Side-chain replacements in an antibody Fv directed at a bacterial DUF7716 domain-containing protein

The starting design is an antibody Fv that sits across a largely acidic face of a bacterial DUF7716 domain-containing protein, using loops from both VH and VL. All structures, and all judgements of whether a replacement strengthens, weakens or maintains binding, are computed rather than measured.

Target: MRKHQELSLEQIIEQVRVDKLVSDDFCIYGKEDGELRLNSLYWVSAYPDVVEDRDIYPTDVEEQDLQLVYYGEQLIDVLSVALEEKPEASHQDLVEALNYYQQHDSFIKFED

Starting design: VH: QVQLVQSGAEVKKPGASVKVSCKAFGYTFLTYPIHWVRQAPGQGLEWVGWIFPRVGITNYAQKFQGRVTMTRDTSISTAYMELSRLRSDDTAVYYCARYSYYLRALDIWGQGTMVTVSS VL: DIQMTQSPSSVSASVGDRVTIACRASESIDNRLNWYQQRPGKAPQLLIYAASILRSGVPSRFSGSGSGTDFTLTINSLQPEDFATYYCQQSTFHLITFGGGTKLEIK

In silico complex, binder last:
């Protein structure tokens, strides 16, 4: 996934779903804590650096006053696990999986 | 305390199979990949593969395709690596390790399980 | 597959010495290079990640540098507990490759 761009969550999910060679060397950042939504916009940038026990966000992230939402590898894994369990998962099902993981530090179990 | 605890040493004959266990403590087992790495006596580290505990998705190094099977029991937070058709050159210490998404590294290692394959 | 070449394979040094260990990737891995320390009879332990970032609790005499294909681990003023084997490792899309290791022995 190309860094230094703004994407909707729906665009991020679709890129991961259809592009089996998508790069995982990114993070997504957002303005507020809260539930992820399909139509919300997220900034795609690099992983944070760590200096003396502090996370240092990329300059483009700090300039926009954004917060880390997902590590790229983590986002891809959450979506992949959800799709393995429910191959016909809707975009909304996948958003639910992403929100569940953040709330419970665990992968969602779809009903049935 | 976050840790991985492995099963004890094994002695096997060529052609047999071995199954090593790796039990997780102090973190949510289902949410992190578990990697397996081996080390023959006096040799370097060799990656064997990984498992995603939640759904059992695996990826194996090409060298081990067809001989290794990685599984887990989510009810007891335990990963397993089974190696079949053992040869003397499979004699090694076998490690499990957790992959950290933040560090992008193997941040927690089990103590290792010695597997000896001898006639 | 990405190959990782470590040099030297062994080095003898004294307490207080500075030691540098090299690691080369067969293609660019940006900063996705980790260093592990393995003491005799023990499991490896993560020392440095992202080429240059010390894991919490690692003494400041350790440092890592490099990006792309060429990386180094430097130990300033060796201590007795530093005599171990050191491995570099790349992590691309959960595909892991280790270097051959560098055994650091007391002189």
């Amino acid at each position: 996934m190309r860094k230094h761009q703004e994407l909707s969550l729906e665009q991020i999910i679709e890129q991961v779903r259809v592009d089996k060679l998508v790069s995982d060397d990114f993070c997504i950042y957002g303005k507020e804590d809260g539930e992820l939504r399909l139509n919300s916009l997220y900034w795609v940038s690099a992983y944070p650096d760590v200096v003396e026990d502090r996370d240092i966000y990329p300059t483009d992230v700090e300039e926009q006053d954004l917060q880390l939402v997902y590590y790229g590898e983590q986002l891809i894994d959450v979506l992949s696990v959800a799709l393995e369990e429910k191959p016909e998962a809707s975009h909304q099902d996948l958003v639910e999986a992403l929100n569940y993981y953040q709330q419970h530090d665990s992968f969602i179990k779809f009903e049935d | 305390q976050v840790q991985l605890v492995q099963s004890g040493a094994e002695v096997k004959k060529p052609g047999a199979s071995v199954k090593v266990s790796c039990k997780a403590f102090g973190y949510t087992f289902l949410t992190y990949p578990i990697h397996w790495v081996r080390q023959a006596p006096g040799q370097g580290l060799e990656w064997v593969g990984w498992i995603f505990p939640r759904v059992g998705i695996t990826n194996y190094a090409q060298k081990f395709q067809g001989r290794v099977t990685m599984t887990r029991d989510t009810s007891i937070s335990t990963a397993y690596m089974e190696l079949s058709r053992l040869r003397s050159d499979d004699t090694a210490v076998y490690y499990c390790a957790r992959y950290s998404y933040y560090l992008r590294a193997l941040d927690i290692w089990g103590q290792g399980t010695m597997v000896t394959v001898s006639s | 597959d990405i190959q990782m070449t470590q040099s030297p394979s062994s080095v003898s040094a004294s307490v207080g010495d500075r030691v540098t260990i090299a690691c080369r990737a067969s293609e660019s891995i940006d900063n996705r290079l980790n260093w592990y320390q393995q003491r005799p009879g023990k499991a490896p332990q993560l020392l440095i990640y992202a080429a240059s970032i010390l894991r919490s609790g690692v003494p400041s005499r350790f440092s890592g540098s490099g990006s792309g294909t060429d990386f180094t681990l430097t130990i300033n003023s060796l201590q007795p507990e530093d005599f171990a084997t050191y491995y570099c490792q790349q992590s691309t899309f959960h595909l892991i490759t280790f270097g051959g290791g560098t055994k650091l022995e007391i002189k």

Numbering is sequential along each chain, and binder residues carry the label VH or VL. At the centre, VH Y99, VH Y101 and VL H94 form hydrogen bonds to a target helix bearing E73 and D77. To one side, the first two VH binding loops cover more of that helix and the target loop around D105 and F107. To the other, VH Y102 lies against target V50 and Y71, while VH R104 and VL R32 pair with target D25 and D24, respectively. Each variant is compared with the parent sequence, the best design at that point.

With VH F52W and VH Y101F, the modelled interface deteriorates. In the parent, VH F52 rests on target D77 and V81, and VH Y101 hydrogen-bonds to target D77. Tryptophan adds bulk and phenylalanine lacks the tyrosine hydroxyl. Either could be responsible, but the variant cannot be placed reliably on the target.

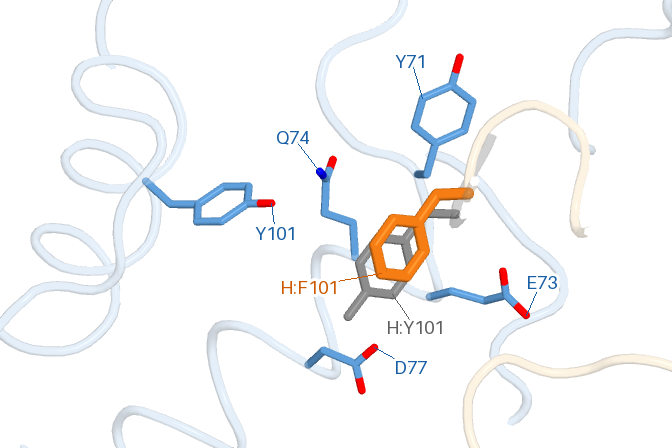
VH Y101F is shown with the old side chain in gray, the new one in orange, and target Y71, E73, Q74, D77 and Y101 in blue. These views use one predicted model apiece and draw its polar contacts as dashes; only those that persist from model to model count as bonds in the text.

Combining VH T31I with VH Y101N also makes the modelled interface deteriorate. The original threonine nestles against target Y101, D105, S106 and F107, and the tyrosine spans target E73, Q74 and D77. Asparagine is probably too short to cover that stretch of helix, although no dependable binding geometry emerges to test this.

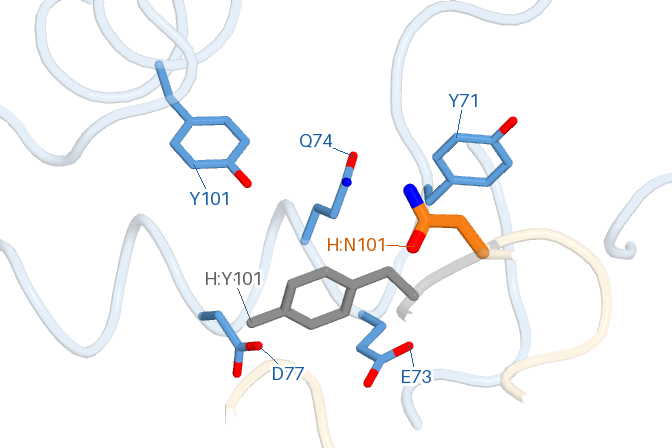
VH Y101N is shown beside target Y71, E73, Q74 and D77.

When VH T31K accompanies VH Y102L, the modelled interface improves greatly. The lysine keeps the backbone hydrogen bond to target Y101 and adds a salt bridge to target D105. The leucine gives up a hydrogen bond to target D55 but fits against target P48, V50, D55 and Y71, and neighbouring VH Y101 now also touches target Y71. Both charge pairing and a better fit to a mostly nonpolar patch are plausible contributors. The two replacements enter the parent sequence together.

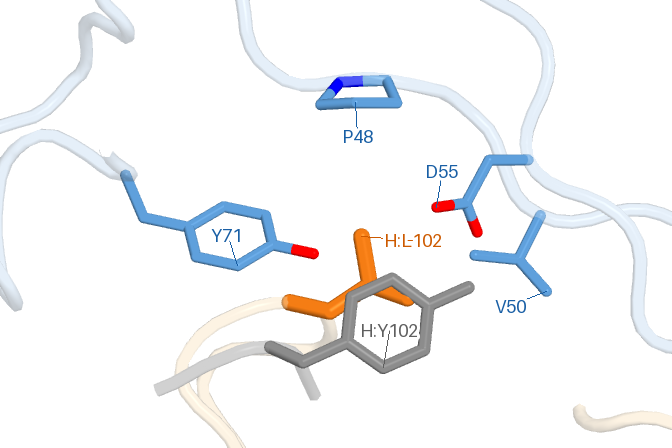
VH Y102L is shown with target P48, V50, D55 and Y71.

VH F52N with VH R54K leaves the modelled interface about level. The phenylalanine's contact with target D77 gives way to a glancing approach of asparagine to target F107. The lysine lies against target D105 and S106, whereas the arginine in this parent meets S106 and F107. Neither original side chain seems essential here, but the parent sequence is retained.

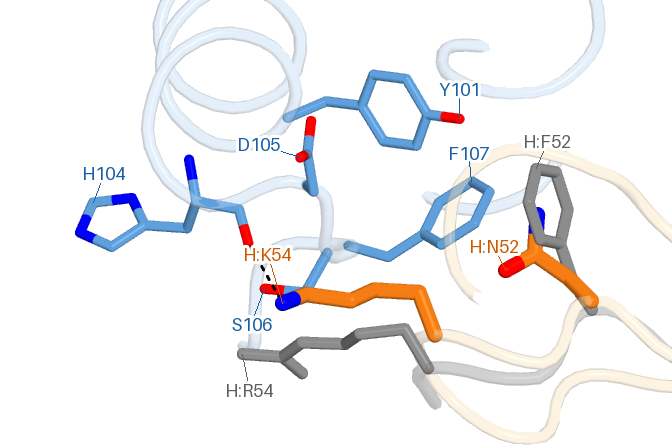
VH R54K and VH F52N are shown near target D105, S106 and F107, with the old binder overlaid on the new pose.

The variant carrying VH R54S and VL I53K improves the modelled interface markedly. Serine keeps the contact with target S106 and lets go of F107. At VL 53, an isoleucine that only grazes target V50 becomes a lysine that forms a salt bridge with target D49. The new charge pair and reduced bulk beside the target loop may together outweigh some packing lost elsewhere. Both replacements are carried forward.

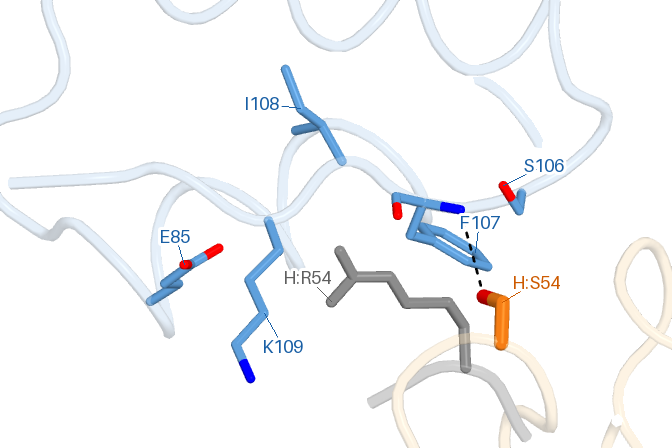
VH R54S is shown with target E85, S106, F107, I108 and K109.

With VH Y101N and VH R104Y, the modelled interface deteriorates sharply. These replacements remove the ring that lies along the target helix and the positive charge that pairs with target D24 and D25. Both losses are likely to be costly, though the variant's position is too uncertain for new contacts to be assigned.

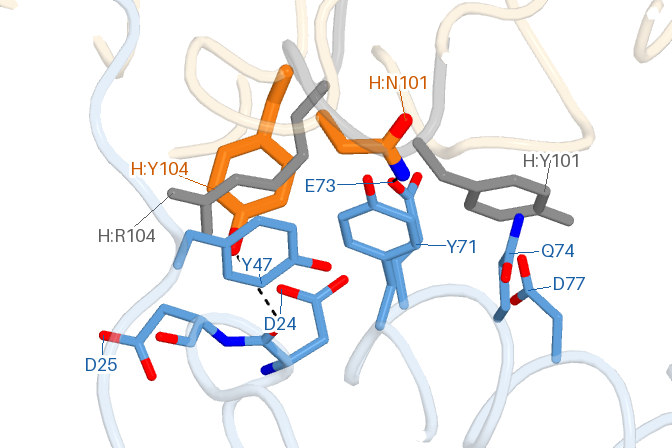
VH Y101N and VH R104Y are shown with target D24, D25, Y47, E73 and D77.

A large deterioration of the modelled interface follows VH Y101H with VL S56H. The VH histidine still touches target Y71, E73 and Q74 but no longer reaches D77. The VL histidine rests against target E52, giving up the serine's hydrogen bonds to the side chain and backbone of target D53. Lost hydrogen bonding at either site could explain the result.

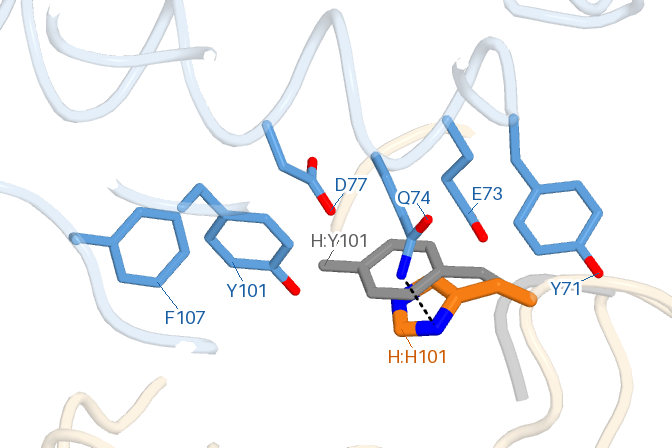
VH Y101H is shown among target Y71, E73, Q74 and D77.

Pairing VH S54N with VL R32G causes the modelled interface to deteriorate strongly. Asparagine keeps the contact with target S106 and adds F107, while glycine abolishes the salt bridge to target D24 and makes no lasting contact. The missing charge is a plausible cause, but a larger residue at VH 54 may also contribute.

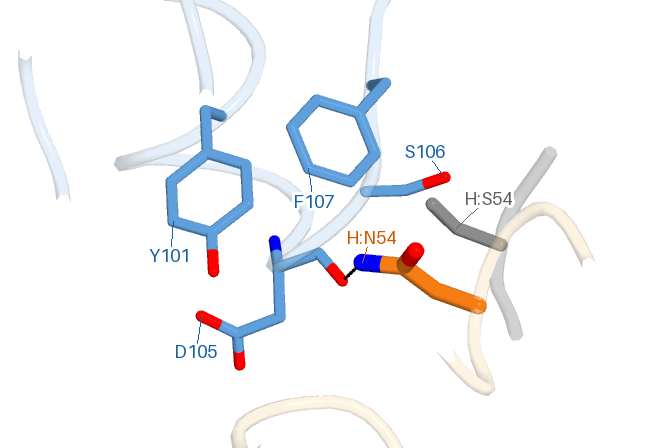
VH S54N is shown beside target Y101, D105, S106 and F107.

With VH Y101W alone, the modelled interface deteriorates greatly. Tryptophan preserves the contacts with target Y71, E73 and Q74 but loses both the packing and the hydrogen bond at D77. The backbone bond from VH K31 to target Y101 also disappears, as does the contact of VH F52 with target V81. An aromatic ring is evidently insufficient, and the site appears to favor the particular shape and hydroxyl of tyrosine.

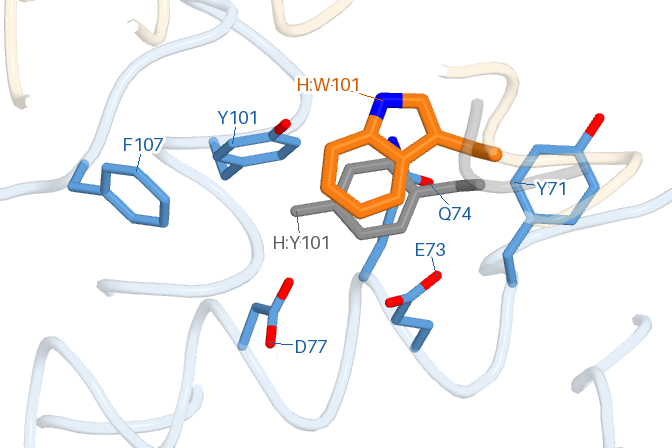
VH Y101W is shown with target Y71, E73, Q74, D77 and Y101.

VH S54A together with VL H94Y produces a steep deterioration in the modelled interface. Alanine touches target F107 where serine touched S106. The histidine, which lies against target E73 and hydrogen-bonds to D77, becomes a tyrosine that only brushes target D77 and S80. The longer ring may fit poorly against the helix, although its effect cannot be separated from loss of the serine hydroxyl.

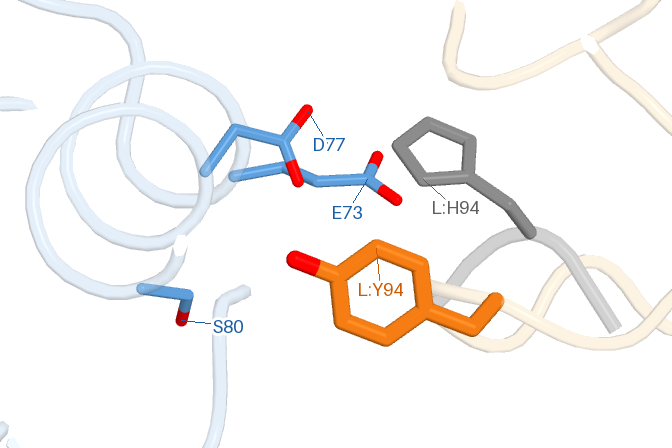
VL H94Y is shown with target E73, D77 and S80.

After VH T28Y and VL S56N, the modelled interface is essentially unchanged. Tyrosine contacts target D105, as threonine does. Asparagine trades the serine's hydrogen bonds with target D53 for one to the backbone of target E52, suggesting that this edge accepts another small polar residue. Neither replacement is kept.

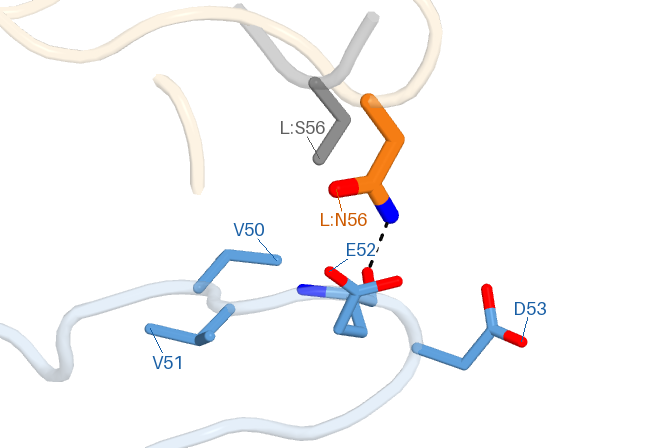
VL S56N is shown along target V50, V51, E52 and D53.

The single replacement VH V55Y makes the modelled interface deteriorate. Valine touches only target F107, whereas tyrosine also reaches target V81, I108 and K109 and hydrogen-bonds to the backbone of the latter two. These added contacts do not explain the outcome, and they show that a larger footprint need not make a better design.

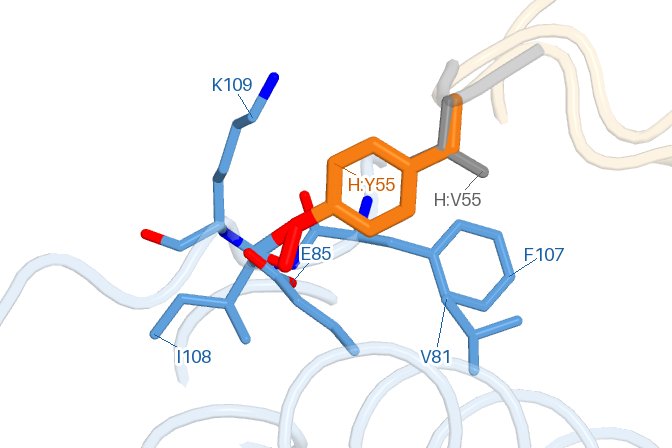
VH V55Y is shown with target V81, E85, F107, I108 and K109.

In the variant with VH Y99M and VH R104H, the modelled interface deteriorates severely. Methionine loses the tyrosine's hydrogen bond and packing with target E73. Histidine hydrogen-bonds to target D24 and E73, in place of the arginine's salt bridges to D24 and D25 and its contact with Y47. A shorter, mostly neutral side chain is probably a poor match for this acidic pair, though either replacement could dominate.

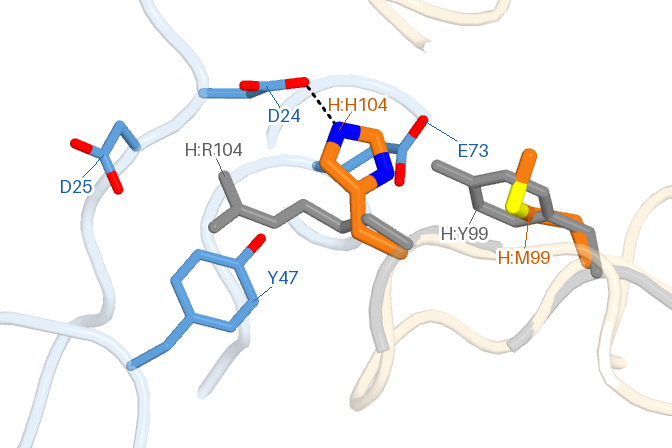
VH R104H and VH Y99M are shown with target D24, D25, Y47 and E73.

Introducing VH F52R and VH Y99N leads the modelled interface to deteriorate. Arginine gains a salt bridge to target D77 but gives up the phenylalanine's contact with target V81, and VL H94 loses its own hydrogen bond to target D77. Asparagine still bonds to target E73, without the packing of a ring. The new charge may displace an existing partner of the aspartate while nonpolar contact is lost.

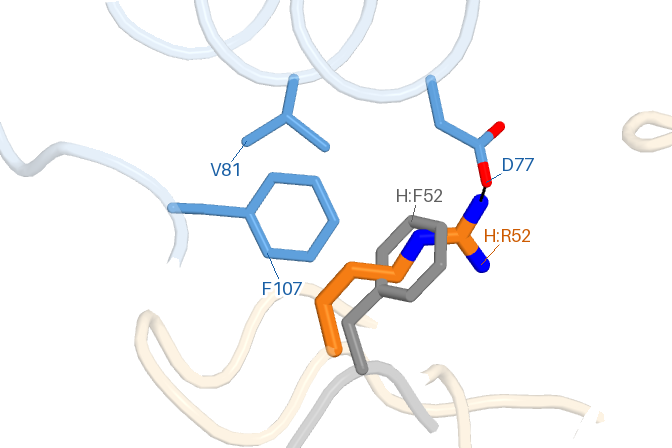
VH F52R is shown beside target D77, V81 and F107.

With VH L30T, the modelled interface improves. Leucine scarcely reaches target D105, whereas threonine hydrogen-bonds to the backbone of that residue and to target S106. As the only replacement, it accounts for the gain, probably because a short hydroxyl-bearing side chain suits this polar loop. It joins the parent sequence.

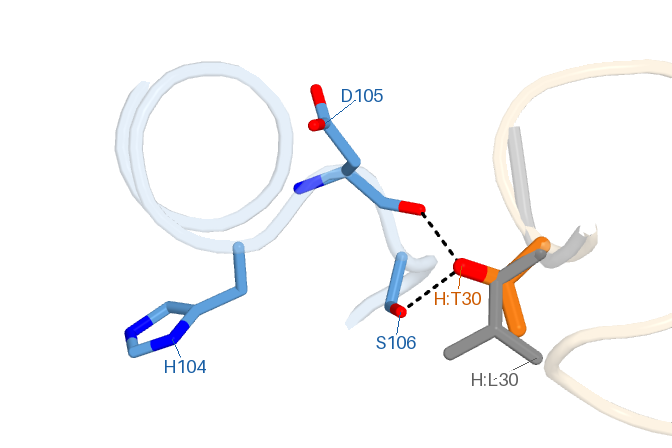
VH L30T is shown with target H104, D105 and S106.

VH S54R combined with VL L95R makes the modelled interface deteriorate substantially. In this parent, VH S54 hydrogen-bonds to the backbone of target F107. Arginine bonds to target S106 instead, while VH T30 loses its bond to that residue and VH R104 loses its salt bridge to target D24. Neither side chain at VL 95 engages the target consistently, so any effect there is presumably indirect.

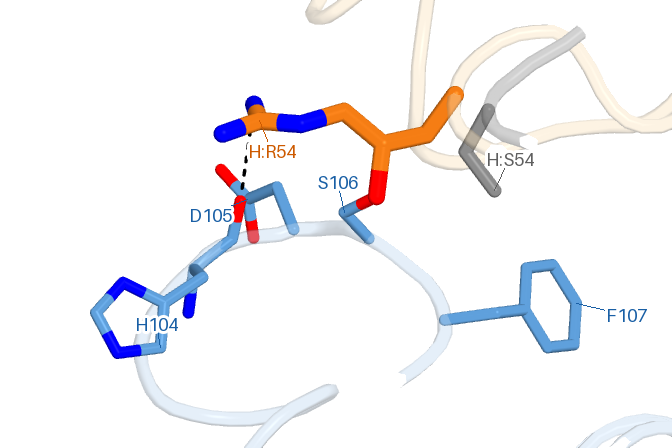
VH S54R is shown with target H104, D105, S106 and F107.

With VH S54R on its own, the modelled interface again deteriorates sharply. Arginine merely skims target Y100, forfeiting the serine's contact with target S106 and its bond to the F107 backbone. VH T30 again loses its bond to target S106. This replacement is therefore enough for a large penalty, plausibly because a long side chain disrupts the close approach of two small polar residues to the loop.

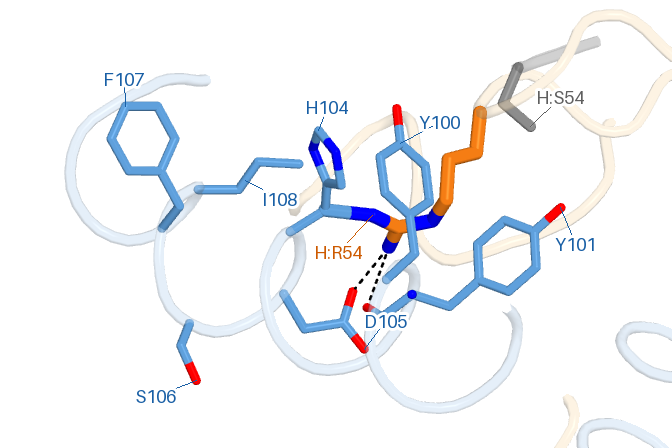
VH S54R is shown near target Y100, D105, S106, F107 and I108.

For VH F52K with VH Y101S, the modelled interface deteriorates markedly. Lysine forms a salt bridge with target D77 and stays against F107 but loses V81. Serine hydrogen-bonds to target E73 without replacing the tyrosine's broad packing or its bond to D77. VH T30 also loses its bonds to target D105 and S106, suggesting a wider shift that new contacts nearby do not offset.

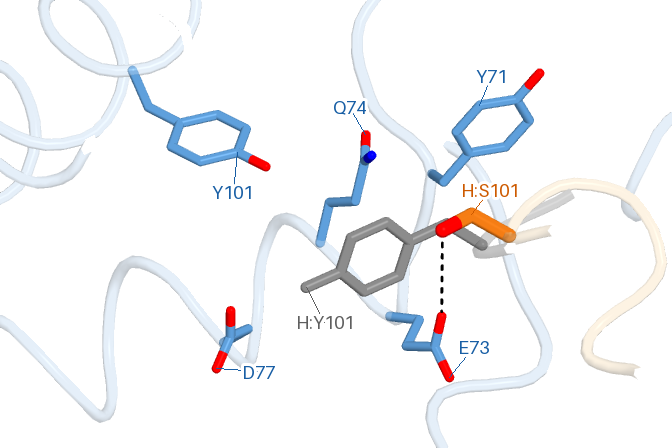
VH Y101S is shown among target Y71, E73, Q74 and D77.

The best design overall carries VH L30T, VH T31K, VH R54S, VH Y102L and VL I53K. Its interface is predicted with confidence and is greatly improved over that of the starting design.

Final design: VH: QVQLVQSGAEVKKPGASVKVSCKAFGYTFTKYPIHWVRQAPGQGLEWVGWIFPSVGITNYAQKFQGRVTMTRDTSISTAYMELSRLRSDDTAVYYCARYSYLLRALDIWGQGTMVTVSS VL: DIQMTQSPSSVSASVGDRVTIACRASESIDNRLNWYQQRPGKAPQLLIYAASKLRSGVPSRFSGSGSGTDFTLTINSLQPEDFATYYCQQSTFHLITFGGGTKLEIK

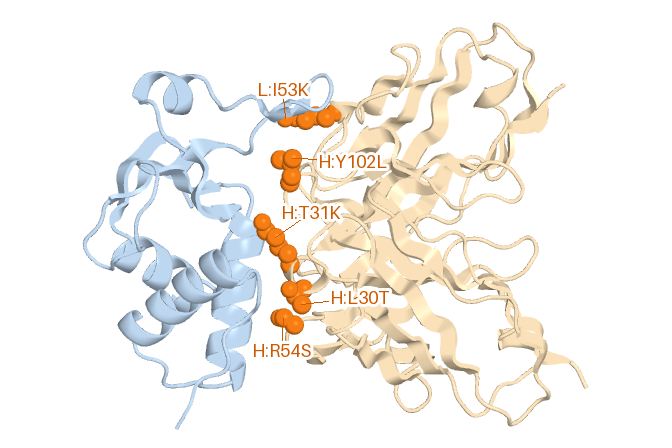
The final complex is shown with the target in pale blue, the binder in pale orange, and the side chains that differ from the start as orange spheres.

The predictions favor a binder that meets target E73 and D77 with hydrogen-bonding rings: tyrosine at VH 101 and, on evidence from paired replacements only, tyrosine at VH 99 and histidine at VL 94. Around this centre they favor positive charges placed at particular target aspartates, with VH R104 and VL R32 at the D24 and D25 pair, VH K31 at D105, and VL K53 at D49. Leucine at VH 102 appears to suit the target patch of P48, V50 and Y71, although it too, like the charges, is assessed only alongside another replacement. The target loop from D105 to F107 is best served by small hydroxyl-bearing residues, threonine at VH 30 and serine at VH 54.

The predictions argue against replacing VH Y101, removing the arginines that face target D24 and D25, or placing arginine at VH 54 or tyrosine at VH 55. Even on this acidic surface, added positive charge appears useful only where it reaches a partner and leaves the neighbouring hydrogen bonds intact.